Student: The target is a glutaredoxin domain-containing protein from seed plants: MGSMFSSPQFSKEQMEAALTKAKQIVSSNPVVVFSKTYCGYCTRVKKLLSQLGATFKVIELDRESDGDEVQAALLEWTKQRTVPNVFIGGEHVGGCDSVLEKHQQGKLLPMLKDAAAIPNNPAKV

The starting nanobody is: QVQLQESGGGLVQAGGSLKLSCTASGLLSDINAVGWFRQIARKKREFVASIELKGGRTNYLDSVKGRFIISRDDAKNTLYLQMNSLKPEDTAVYYCAASELYGVVIGERDYDYWGQGTQVTVSS

The two are predicted to dock like this:
Amino acid sequence: MGSMFSSPQFSKEQMEAALTKAKQIVSSNPVVVFSKTYCGYCTRVKKLLSQLGATFKVIELDRESDGDEVQAALLEWTKQRTVPNVFIGGEHVGGCDSVLEKHQQGKLLPMLKDAAAIPNNPAKV
Amino acid sequence: QVQLQESGGGLVQAGGSLKLSCTASGLLSDINAVGWFRQIARKKREFVASIELKGGRTNYLDSVKGRFIISRDDAKNTLYLQMNSLKPEDTAVYYCAASELYGVVIGERDYDYWGQGTQVTVSS
């Protein structure tokens, strides 16, 4: 009888831990960008969020010891392998194209405000 | 992992100036914004000023804008707050803070690391 494994890259325990970590980060922060330091699309998303005055958490997967596990967990969870992988208000938004589309439709700023990621006025906080 | 130490507080007459310093040590590579808060009596800590480490964008509390200047010296891992035209209502314990977050970081909960505070007292 052959192995029950389909040649997994990570153990079940590693995948469960990475998924738990990713979900905790997403639930604890109004905006999360899973990113890599050398990624141009990641830089583009970060610049847009900054220009809109948002506060956001960035996880640079290429700098995390478990970055590959987290990326594999994100793929399983969201069906998105790529970075940037963006969450707003705990909800998966997608990659750079998805974020830019929301912005073009005038939906991104309201989403950020609903998630409490944009202060109304820095002097009034 | 990150340690912050304020200095430069003290007693100063109204209208005077004071410069606060905050020296950072430890694992600083994940820090993306730094700032100052103050605590007046028994109130919540109040945002004073911040600077984003990428791009240098600053934010100020309205009541200090034009009087206080946040700056940094990256070679010394030191954050500064130049306080000019001081008023008695500026009397507070001043805290240096650092954040791993990007963007506009003006909320107390946005900051991950805090110093112990330095007292500033402005007399009339």

Tutor: All structures and binding outcomes here are computed predictions, not measurements.

Student: With each chain numbered sequentially, the first candidate changes the binder by D30E+L101T+I106N. D30 has no stable contact, while in CDR3, L101 rests on target T55 and K57, and I106 on target P119, P122 and V125. Could this boost predicted binding?

Tutor: No, it is predicted to reduce binding, and no reliable pose emerges. Making two hydrophobic contacts polar may be the cause. The start remains the template, our best design so far.

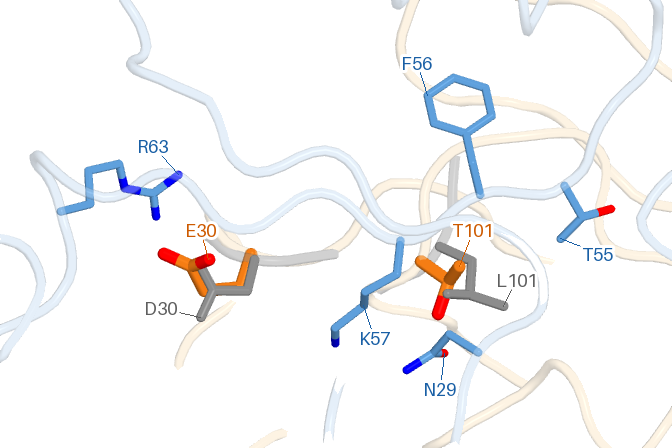
L101T and D30E near target T55, K57 and R63, with old side chains gray, new ones orange and target residues blue. Here and below, any dashes link polar atoms that lie close in one sampled model; the discussion ignores those that don't recur across predictions.

Student: Could I31F, at a CDR1 position with no lasting target contact, give a tighter hold?

Tutor: No, a looser hold is predicted, with the pose uncertain. The contacts don't explain why.

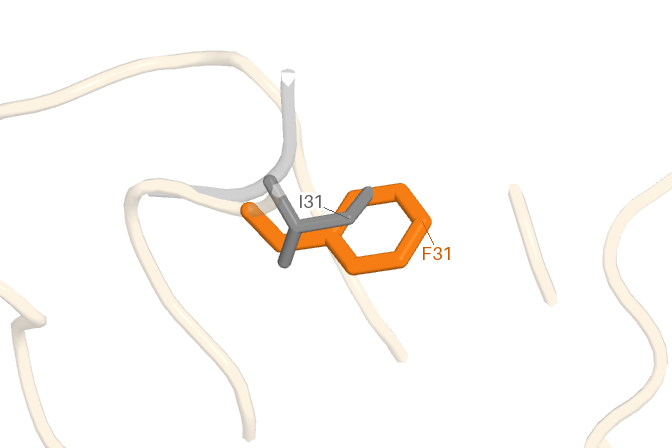
I31F, with no target residue close enough to draw.

Student: Would L101V+Y102R be a step backward? Next to L101, Y102 lies against target F56 and V58 and shares a backbone hydrogen bond with F56.

Tutor: Yes, predicted binding worsens, and the pose becomes doubtful. Shortening the leucine and trading a ring for a charge may weaken packing along this target strand.

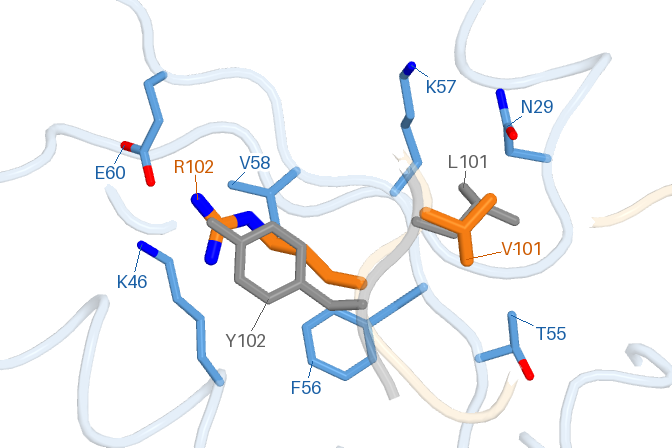
L101V and Y102R beside target T55, F56, K57 and V58.

Student: What happens with S29E+E52L? S29 has no regular partner, and E52 only grazes target S50.

Tutor: Binding is expected to go down, with no dependable pose. Such sparse contacts offer no clear reason.

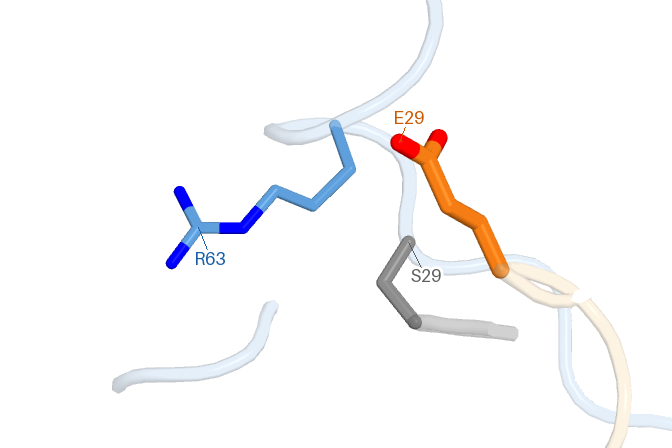
S29E near target R63.

Student: D30S+R57I+L101F alters the unengaged D30, L101 on the strand, and R57, which hydrogen-bonds to target S50. Could it boost modelled binding?

Tutor: No, modelled binding falls, and placement is uncertain. Isoleucine's side chain cannot hydrogen-bond, and phenylalanine may fit poorly at 101.

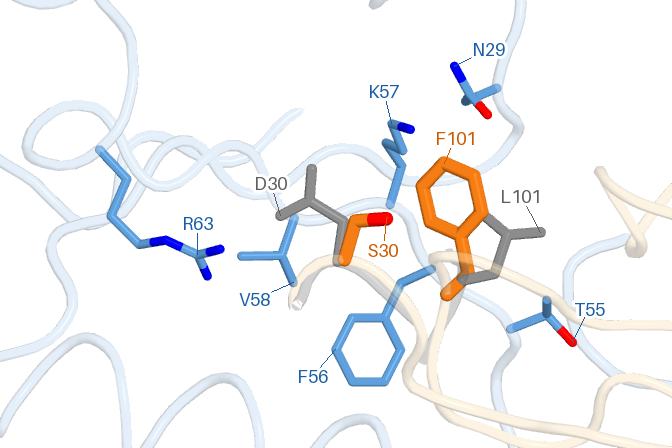
L101F and D30S near target T55, K57 and R63.

Student: Could R57N+N59K+Y102E tighten the hold? R57 bonds to target S50, N59 brushes P122, and Y102 covers F56 and V58.

Tutor: No, the expected hold is looser, without a trustworthy pose. Glutamate probably suits that hydrophobic patch poorly, though its effect isn't isolated.

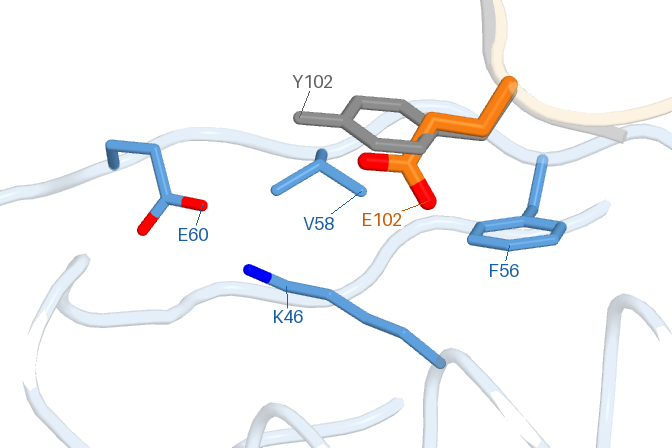
Y102E among target K46, F56, V58 and E60.

Student: Would E100Y+L101F+G103P set the binder back? E100 forms a salt bridge with target K57, which L101 also touches, and G103 skims A54 and F56.

Tutor: Yes, modelled binding worsens, and the pose is unresolved. Losing the charge pair, adding bulk or constraining the loop could each contribute.

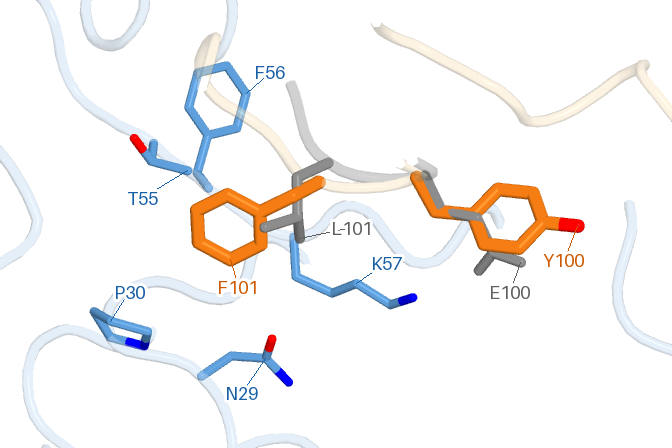
E100Y and L101F near target N29, T55 and K57.

Student: What happens with Y102V+V104H+D110T? Y102 lies on the strand, and D110 grazes target T55. V104 sits against target G53 and P119, with backbone hydrogen bonds to A54 and T55.

Tutor: Computed binding drops, and no convincing pose appears. Valine may cover too little at 102, or histidine may crowd 104.

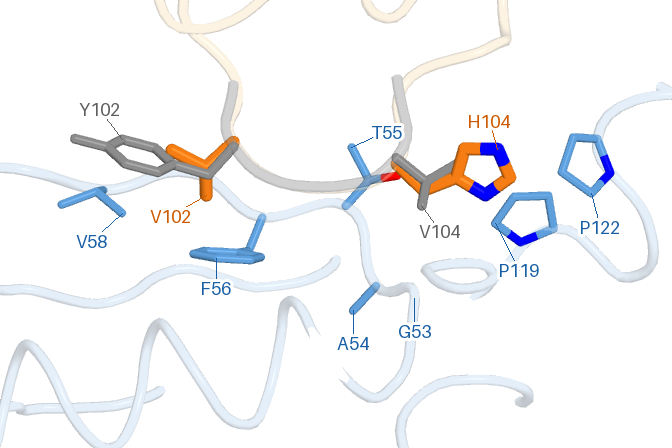
Y102V and V104H beside target G53, F56, V58 and P119.

Student: Could S29K+D30K+V104T strengthen predicted binding? It changes two unengaged CDR1 residues and the valine against target G53 and P119.

Tutor: No, it is expected to weaken binding, leaving placement unclear. Threonine may be too polar there, or the lysines may be repelled by nearby target R63.

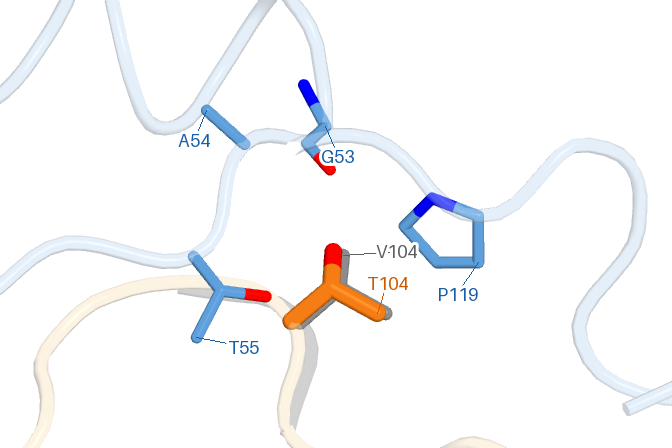
V104T near target G53, A54, T55 and P119.

Student: Could D110A alone give a tighter hold? The aspartate only just reaches target T55.

Tutor: No, the predicted hold loosens, with no reliable pose. So faint a contact doesn't explain it. The template is still the starting design.

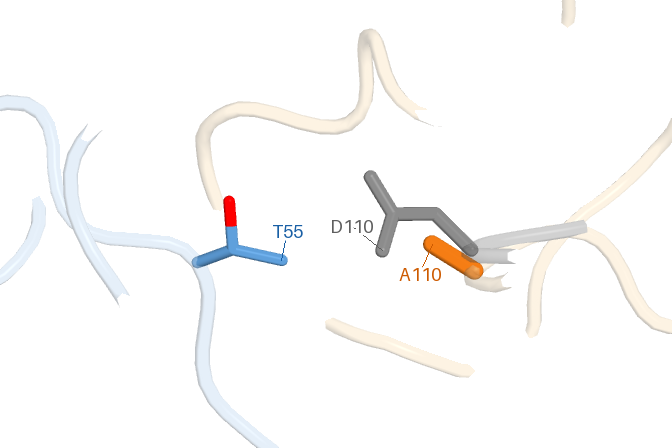
D110A beside target T55.

Student: Would S29Q+V104P be a step backward? S29 lacks a partner, while V104 touches target G53 and P119 and bonds to A54 and T55.

Tutor: No, it is a predicted step forward and becomes the template. Q29 reaches target R63, and P104 keeps the G53 and P119 contacts and the T55 bond. The A54 bond disappears, as does binder R57's bond to S50. New packing or a stiffer loop may outweigh those losses, but neither change is tested alone.

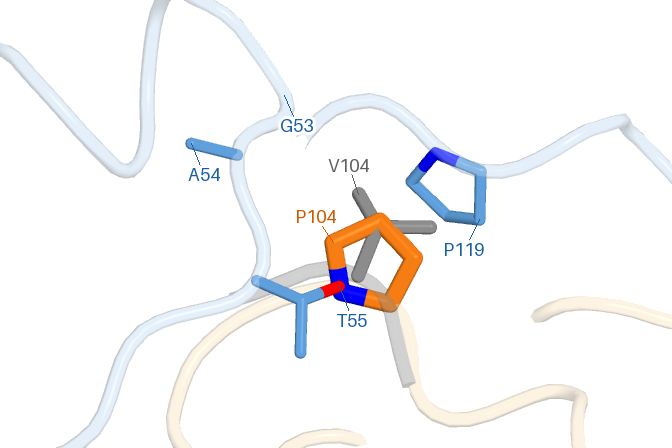
V104P against target G53, A54, T55 and P119.

Student: What happens when K54F is added? This CDR2 lysine makes no consistent contact.

Tutor: Predicted binding goes up a lot, and K54F joins the template. F54 lies against target K46, K47 and S50, and binder Y102 gains contact with K46. The ring probably exploits the hydrocarbon stems of these helix lysines, whose charges would repel another lysine.

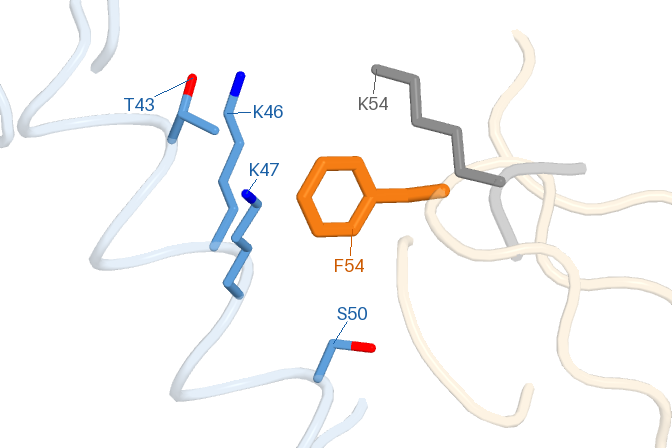
K54F beside target T43, K46, K47 and S50.

Student: Could G55L, at the neighboring glycine with no stable contact, boost computed binding?

Tutor: No, it is predicted to reduce binding sharply. L55 finds no steady partner, the pose shifts, F54 leaves target S50, and P104 loses its bond to T55. In this setting, the loop may struggle to accommodate leucine.

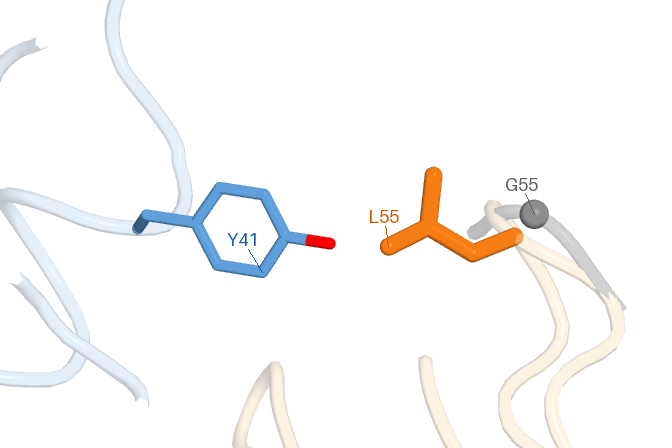
G55L with target Y41, the old binder laid onto the new pose.

Student: Could L101F+I106G+G107D tighten the template's hold? L101 meets target T55 and K57, I106 meets P119 and P122, and G107 has no regular contact.

Tutor: No, a far looser hold is predicted, and the pose is doubtful. Glycine removes the side chain covering those prolines, which may account for part of it.

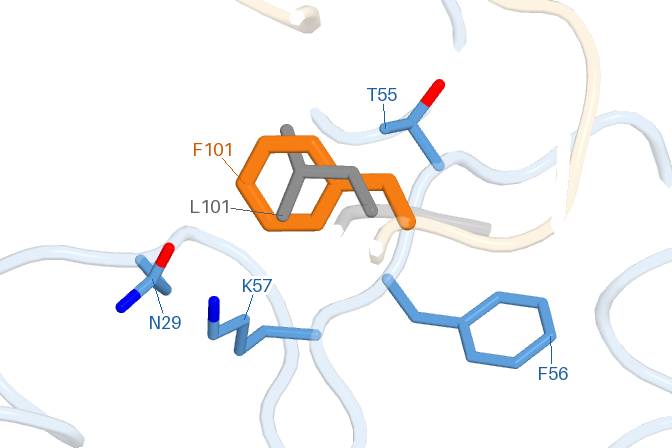
L101F near target N29, T55, F56 and K57.

Student: Would F54Y+L101I+P104T be a step backward? F54 rests on the target helix, L101 on T55 and K57, and P104 on G53 and P119.

Tutor: Yes, computed binding worsens greatly, with no dependable placement. Added hydroxyls, altered branching or the lost proline could each be responsible.

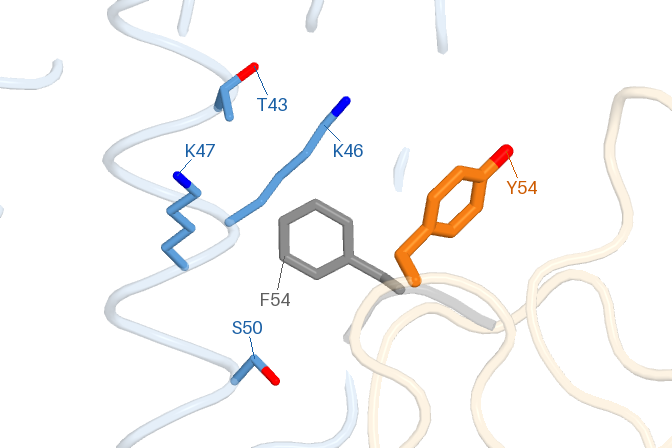
F54Y beside target T43, K46, K47 and S50.

Student: What happens with G55L+L101M+D110Q? In the template, G55 and D110 have no steady partners, and L101 still touches target T55 and K57.

Tutor: Binding is expected to go up, and all three changes are kept. L55 now rests on target S50, M101 lies against T55 and F56, and Q110 grazes T55. Since G55L alone fares much worse, its effect seems to depend on its companions. Perhaps flexible methionine lets the binder settle so that leucine fits.

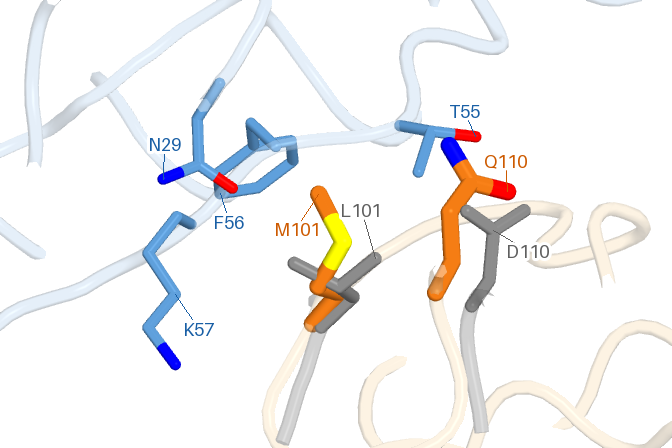
L101M and D110Q near target N29, T55, F56 and K57.

Student: Which design comes out best overall?

Tutor: The one carrying S29Q+K54F+G55L+L101M+V104P+D110Q, predicted to bind far better than the start, with a confidently modelled interface: QVQLQESGGGLVQAGGSLKLSCTASGLLQDINAVGWFRQIARKKREFVASIELFLGRTNYLDSVKGRFIISRDDAKNTLYLQMNSLKPEDTAVYYCAASEMYGPVIGERQYDYWGQGTQVTVSS

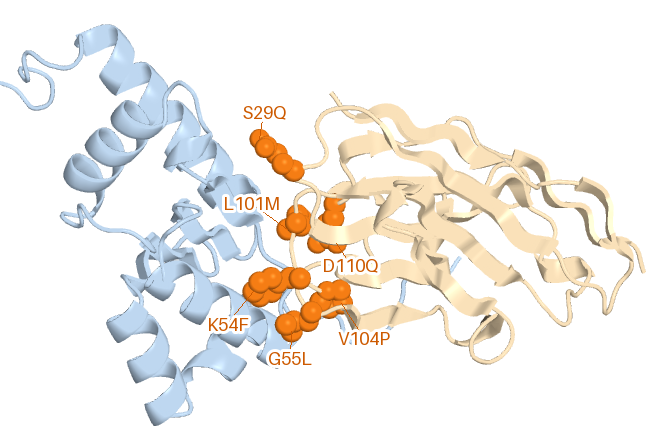
The final complex, with the target pale blue, the binder pale orange and side chains that differ from the start as orange spheres.

Student: What does this target want from a binder?

Tutor: The predictions favor a CDR3 running along target residues 53 to 58. Acidic E100 pairs with K57, flexible, hydrophobic M101 covers T55 and F56, and aromatic Y102 meets K46, F56 and V58 while bonding to the F56 backbone. Compact P104 and hydrophobic I106 both contact target P119.

In CDR2, they favor a phenylalanine at 54 against target K46 and K47, the clearest single gain. Binder L55 and R57 meet target S50, through packing and a hydrogen bond to its backbone respectively. In CDR1, Q29 lies against target R63, and acidic D30 forms a salt bridge with it.

They disfavor I31F, D110A and G55L as lone changes. Candidates that replace Y102, strip the hydrophobic side chain from 106, or put phenylalanine at 101 or polar residues at 104 also fare worse, though always alongside other changes.